The binder, a nanobody, covered a helical surface of a four helix bundle protein from a Chitinophagaceae bacterium, where acidic side chains lay beside tyrosines, small polar residues and aliphatic groups. All structures and binding effects described here were predicted by computation, and none was measured.

Target sequence: MKRLKVLAVNTAKLCLKFPNNIVNKTYIGQIIRCSSSVSANYRAACRGKSKADFVNKLRIAEEELDETMHFYELLAEFNEPFKQELRGLYVIANELLSINIASINTDLKNMTAEKEKATGQIRSKIKNH

Starting nanobody: EVQLQASGGGLVQAGGSLRLSCAASRSIKRINKMGWYRQAPGKQRELVASISTNGNTNYPDSVKGRFAISRDNAENTVYLQMNSLKPEDTAVYYCNTELGLGVNFWGQGTQVTVSS

Predicted complex (target, then binder):
Amino acid sequence: MKRLKVLAVNTAKLCLKFPNNIVNKTYIGQIIRCSSSVSANYRAACRGKSKADFVNKLRIAEEELDETMHFYELLAEFNEPFKQELRGLYVIANELLSINIASINTDLKNMTAEKEKATGQIRSKIKNH
Amino acid sequence: EVQLQASGGGLVQAGGSLRLSCAASRSIKRINKMGWYRQAPGKQRELVASISTNGNTNYPDSVKGRFAISRDNAENTVYLQMNSLKPEDTAVYYCNTELGLGVNFWGQGTQVTVSS
């Protein structure tokens, strides 16, 4: 959670170093939106009331983090002097994306297990009648 | 960080077969390309097989027709089927994932030894 906010802040700080042009203005606007949205959606997921709501919010965070990584790639094409700094953020974002995907998969597995347990209990009750 | 666990190597007679597996610590359906490389003692690491997200495969002439790469996104695993093995196929085999911005992750490798 804290690392997603740090990523968003460091992304914005790096973007402040880019030259002003129409390509950078457009891409910077997009990456600021999606990188901050990752942190916001993860925080919302942690405050959710159900496992389904938690997973839904994590899937939104996954999409925004993947989009953030895409804009690192685009910015690197037009800002060669900053390519190594962008690559550094890209590696961190990939690690955080992997953690987010693992959390989604764990929660989906747990939801399936709970559904199968409930179904088994209903079938046992039917058999005993 | 994508962790890659390679397995399935071993000792086999010439003409035999082996199947290598590479399990990834995260979903492989978002990874652009996965592949197998090999390195024999005193030689440079060389591509053996690659597979893209859309299923396109690539092989060097030295293994074409004998080796087949496949992926299972549900198990996050890539396989290399090696048939008609020759002594010159003896090497450590490494699996690899390729992301953007020159970011690659490598497995530890698995030894394949083909005796004549």

Numbering is sequential along each chain and follows no antibody scheme. In the starting model, the binder's CDR1 made a hydrogen bond from R26 to target N94 and a salt bridge from R30 to target D66. In CDR3, L99 and V103 rested against target Y90, which also hydrogen-bonded to the backbone of binder G100. Binder L101 sat among target Y72, A76, K83, R87 and Y90, with a backbone hydrogen bond to R87. Each mutant was made from, and compared with, the best design so far, called the reference.

The first mutant, S27Y+L99I+G100L+L101D, ranked lower than the starting design. It could not be placed reliably on the target. Binder S27 had only grazed target I101, whereas the CDR3 swaps all fell around target Y90. An aspartate would plausibly suit the leucine's largely nonpolar site poorly, but no single swap could be blamed.

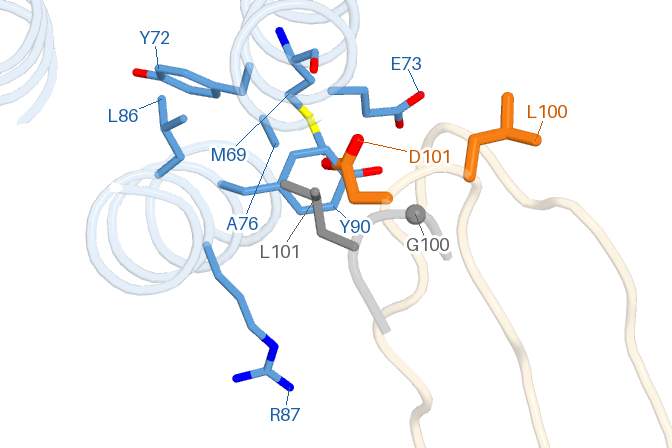
L101D and G100L laid onto the earlier pose near target Y72, R87 and Y90, with old side chains gray, new ones orange and target residues blue. Each close-up shows one of several predicted models, with close polar atoms joined by dashes; only those that persist from model to model count as bonds in the text.

Predicted binding was also reduced for R26N+R30W+L99Q+L101R, again with no dependable pose. It removed the CDR1 arginines that had engaged target N94 and D66, and put polar side chains in place of both interface leucines. Any of these changes could have contributed.

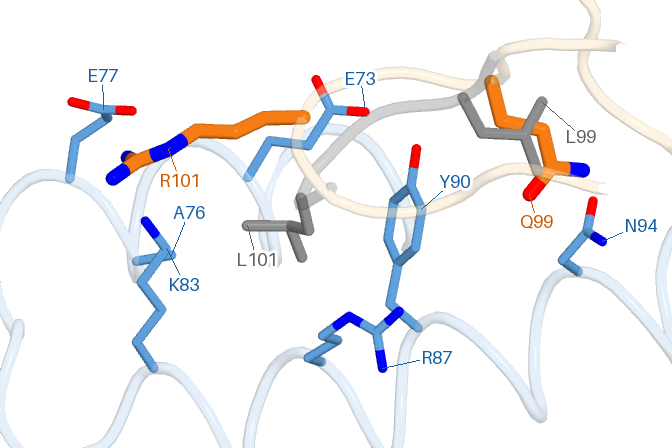
L101R and L99Q laid onto the earlier pose near target E73, R87, Y90 and N94.

L101R alone underperformed in silico. Its placement was uncertain, so the explanation rests on the old contacts: a charged group probably fitted badly where leucine had lain against the target's tyrosine rings, close to the positive K83 and R87.

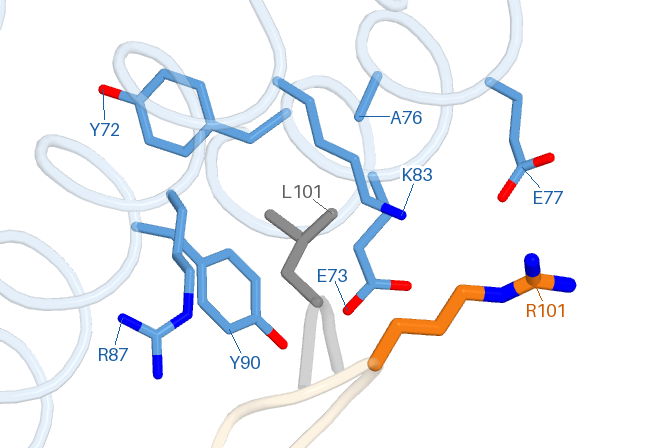
L101R laid onto the earlier pose among target Y72, K83, R87 and Y90.

R30Y+G100A+L101M+G102P gave a predicted loss and no trustworthy model of the complex. Tyrosine could not replace the salt bridge to target D66, and substituting both glycines may have restricted the turn that presented binder residue 101. The starting design remained the reference.

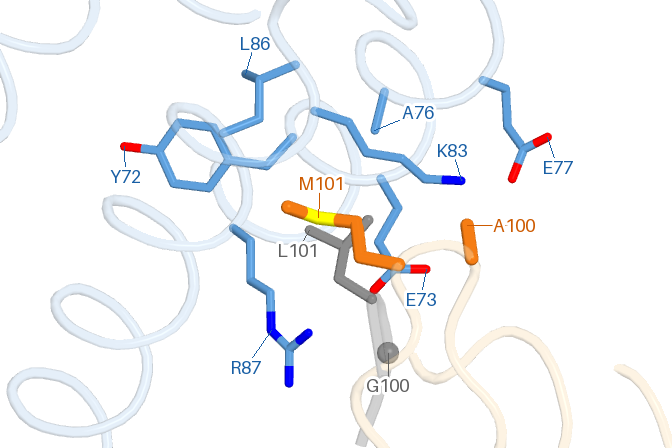
L101M and G100A with target Y72, E73, L86 and R87.

M34D, in CDR1, was predicted to be beneficial and became the reference. Neither side chain touched the target consistently, but contacts changed elsewhere in the loop. Binder R26 traded its hydrogen bond to target N94 for packing against target I99, the S27 backbone bonded to target S98, and K29 met target L97. The effect was presumably indirect, through the positioning of CDR1.

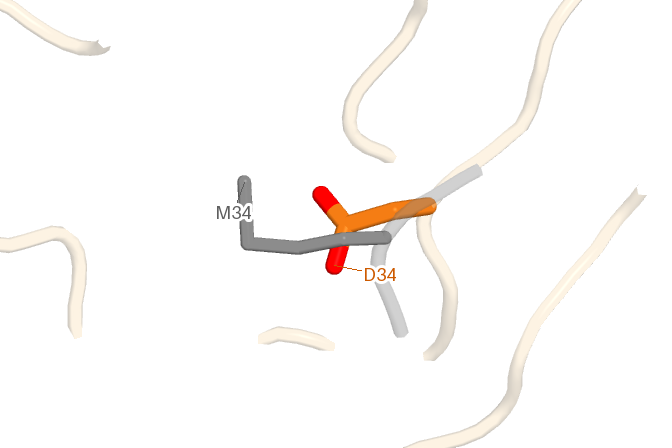
M34D, with no target residue close enough to be drawn.

With T53S, in CDR2, predicted binding was essentially unchanged, and the swap was not kept. Neither residue made a lasting target contact, and binder R26 lost its packing on target I99 at no evident cost.

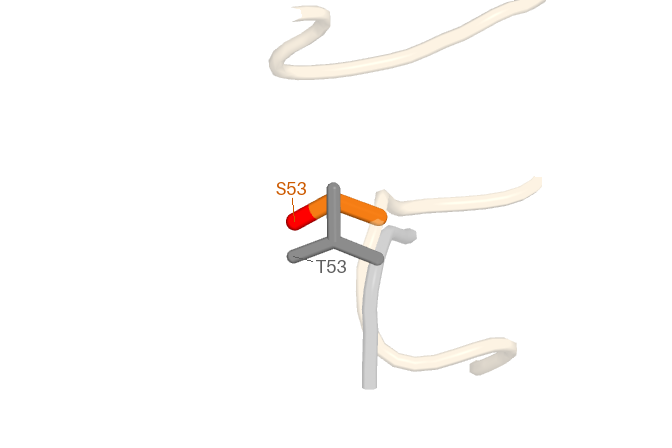
T53S, with no target residue near enough to show.

L101F ranked far lower than the reference and left the pose unresolved. Since phenylalanine is also hydrophobic, shape was the likely problem: a rigid ring may not have fitted the space that leucine occupied between target Y72, A76 and Y90.

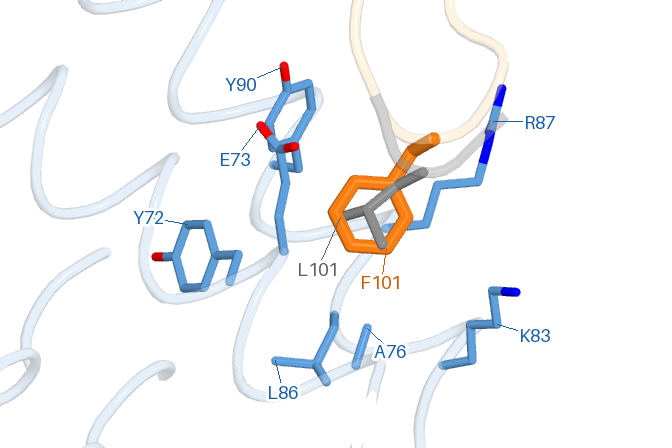
L101F among target Y72, A76, L86 and Y90.

F105L, at the end of CDR3, outperformed the reference in silico and was carried forward alongside M34D. The phenylalanine had only brushed target N94, and the leucine made no steady contact. Elsewhere, binder K29 gained packing on target D66 and binder L101 on target E73, while V103 left target Y90. This suggested an adjustment of the loops, since the position's own contacts did not explain the gain.

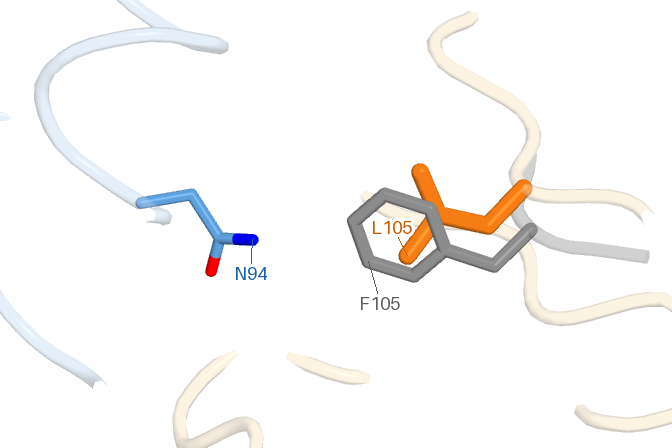
F105L beside target N94.

G100R produced a large predicted loss. The arginine lay against target E73, but the glycine's backbone hydrogen bond to target Y90 was gone. Binder L101 also lost target Y72, and binder K29 lost its salt bridge to target E62 and its packing on D66. A bulky side chain here appeared to disturb both loops.

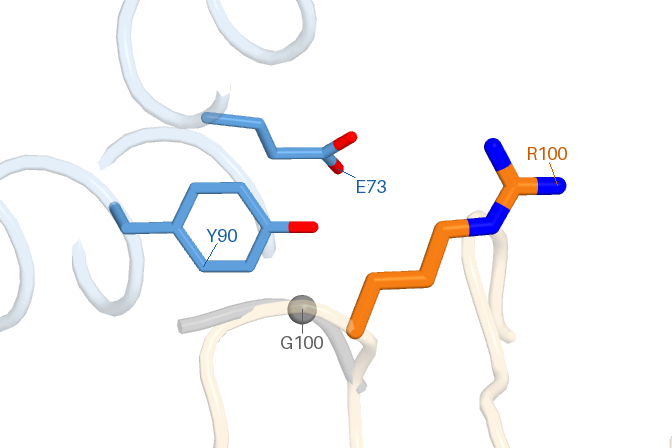
G100R with target E73 and Y90.

The CDR1 swap I28S was predicted to be neutral and was not adopted. Isoleucine had made only glancing contact with target N94 and S98, while serine hydrogen-bonded to N94. Binder V103 regained target Y90, but K29 lost target I101, so the changes may have offset each other.

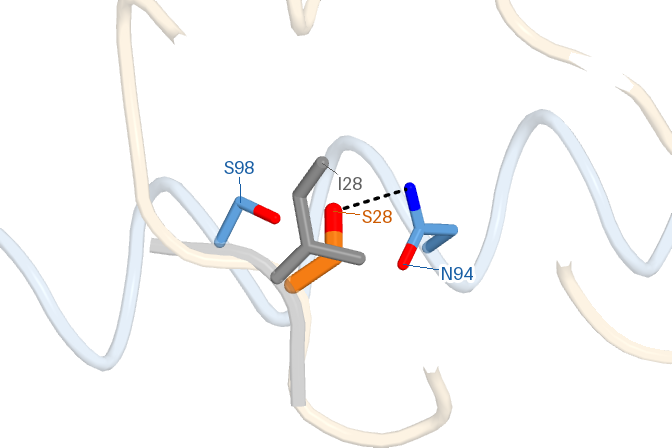
I28S next to target N94 and S98.

Predicted binding was sharply reduced by L99A. In the reference this leucine leaned on target N94, and with alanine no reliable pose emerged. A methyl group was probably too small to cover that surface or to support CDR3 against it.

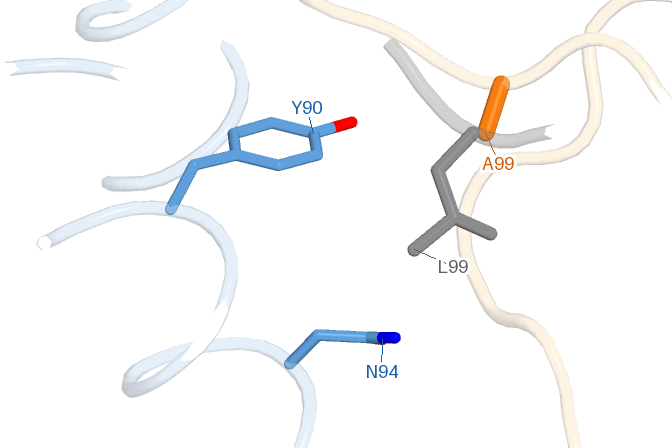
L99A with target Y90 and N94.

R30G was predicted to be deleterious. The arginine had stretched across target D66, M69 and H70, forming salt bridges with D66 and E73, whereas glycine scarcely reached target Y90. Binder K29 gained a backbone hydrogen bond to target N94 but left D66, and binder L99 lost its packing on N94. Leaving the acidic patch without its positive partner was the likeliest cause.

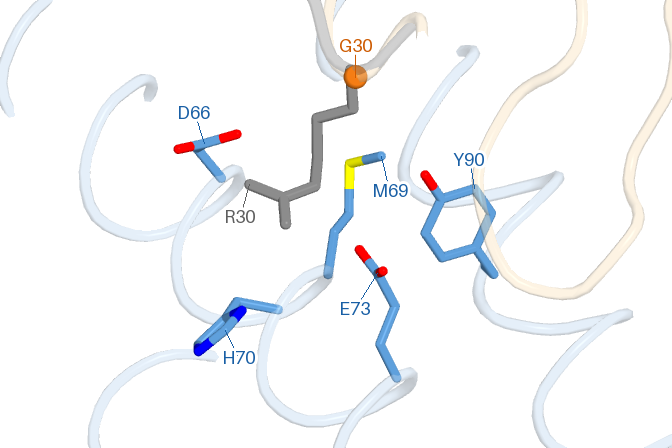
R30G with target D66, M69, H70, E73 and Y90.

K29P+K33R+T53S+L105F ranked higher and became the reference, restoring the original F105. Binder K29 had formed a salt bridge with target E62 and touched D66, L97 and I101. Proline gave up the acidic contacts, settled against target L97, S98 and I101, and made a backbone hydrogen bond to N94. The other swapped positions had no steady target contact before or after.

Nearby, binder R26 recovered its hydrogen bond to target N94 and shifted its packing from target I99 to E95, and S27 added a hydrogen bond to target S98. Binder R30 lost target H70, and G102 lost a backbone bond to target R87. Proline may have stiffened CDR1 in a useful shape, although this mutant alone could not assign the credit.

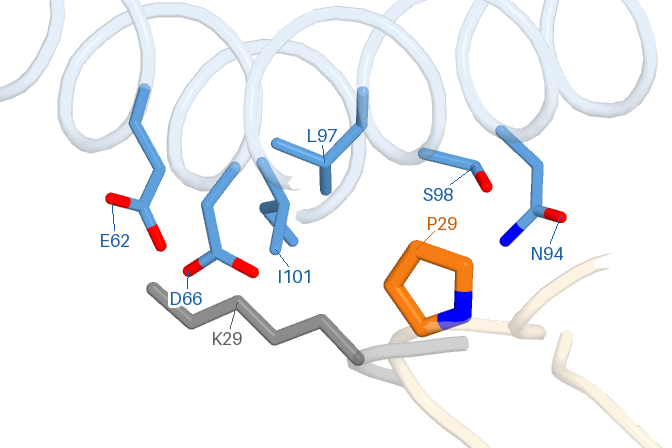
K29P with target E62, D66, N94, L97, S98 and I101.

L101M underperformed the new reference in silico. Methionine kept the backbone bond to target R87 and the packing on Y72, E73, L86 and Y90, but exchanged contact with A76 for packing on R87. The branched leucine probably filled this site better than a flexible, linear chain.

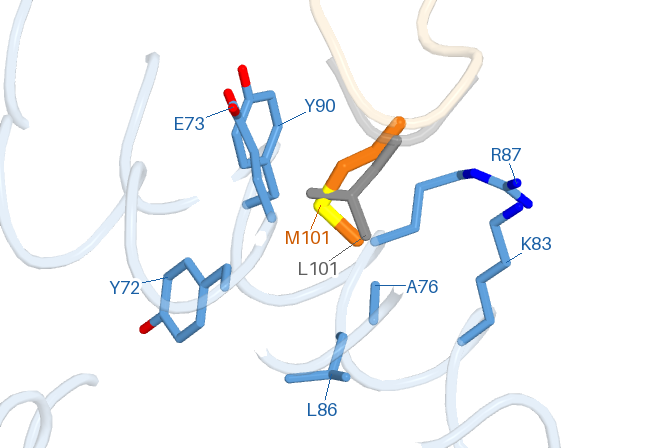
L101M among target Y72, A76, L86, R87 and Y90.

L99F was predicted to be strongly deleterious. Leucine had packed against target Y90 and N94, but the larger ring only skimmed them, and binder R26 lost its hydrogen bond to N94. Together with L99A, this pointed to a limited range of acceptable sizes.

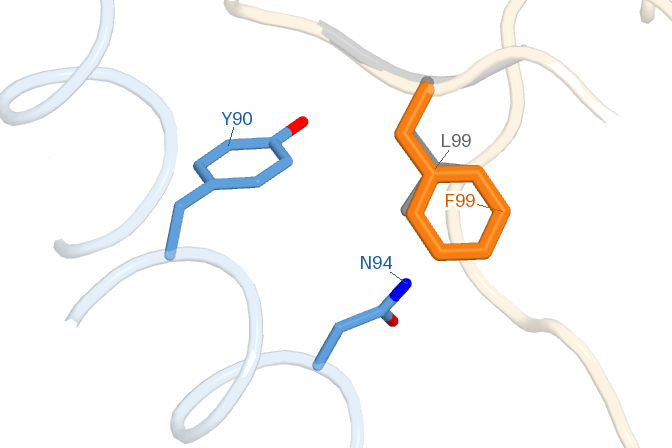
L99F beside target Y90 and N94.

L99V left predicted binding about the same, and the reference stood. Valine held on to target Y90 but not N94. Binder R26 left target N94 and E95 to bond with S98, S27 lost a hydrogen bond to S98, and R30 gained packing on target H70 and a hydrogen bond to Y90. A smaller branched side chain seemed sufficient, perhaps helped by these rearrangements.

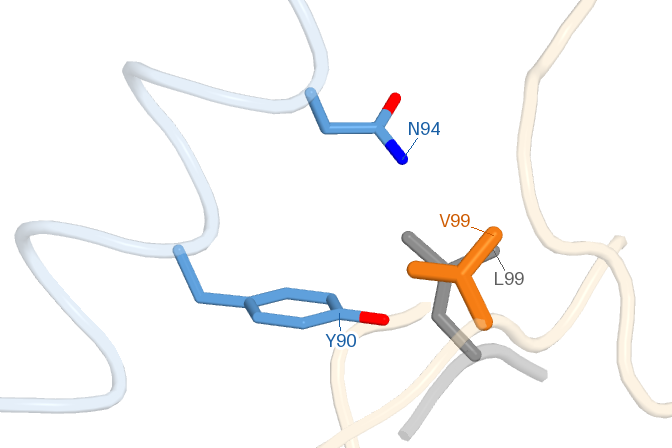
L99V beside target Y90 and N94.

The reversion P29K ranked far lower. Lysine retained the backbone bond to target N94 and the packing on target L97 and I101, but not on S98. The hydrogen bonds from binder R26 to target N94 and from S27 to target S98 disappeared, while R30 regained target H70 and G102 its bond to target R87. This single swap showed that the proline mattered in this background, probably by organizing its CDR1 neighbors.

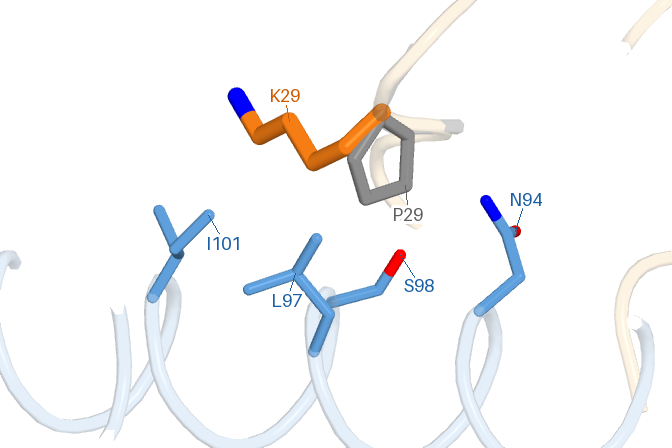
P29K with target N94, L97, S98 and I101.

The best design overall was K29P+K33R+M34D+T53S relative to the start. It ranked far higher than the starting nanobody, and its interface was predicted with moderate confidence.

Final nanobody: EVQLQASGGGLVQAGGSLRLSCAASRSIPRINRDGWYRQAPGKQRELVASISSNGNTNYPDSVKGRFAISRDNAENTVYLQMNSLKPEDTAVYYCNTELGLGVNFWGQGTQVTVSS

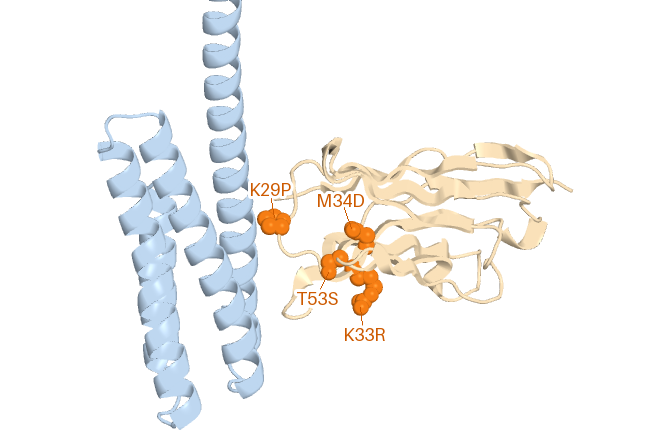
The final complex, with the target pale blue, the binder pale orange and the side chains that differ from the start as orange spheres.

The predictions favored a binder that engaged this surface through both CDR1 and CDR3. In CDR3, they preferred leucine at 101, in the site lined by target Y72, E73, A76, L86 and Y90. They also favored glycine at 100, with its backbone bonded to target Y90, and a medium, branched aliphatic residue at 99, either leucine or valine. In CDR1, they favored arginine at 30 against target D66 and E73, and proline at 29 against target L97, S98 and I101, with binder R26 and S27 hydrogen-bonding to target N94 and S98. Aspartate at binder 34 helped without steady contact, while R33 and S53 had no demonstrated benefit of their own. On the same computed evidence, the choices to avoid in the binder were arginine, phenylalanine or methionine at 101, a bulky residue at 100, a very small or aromatic one at 99, and removal of R30 or P29.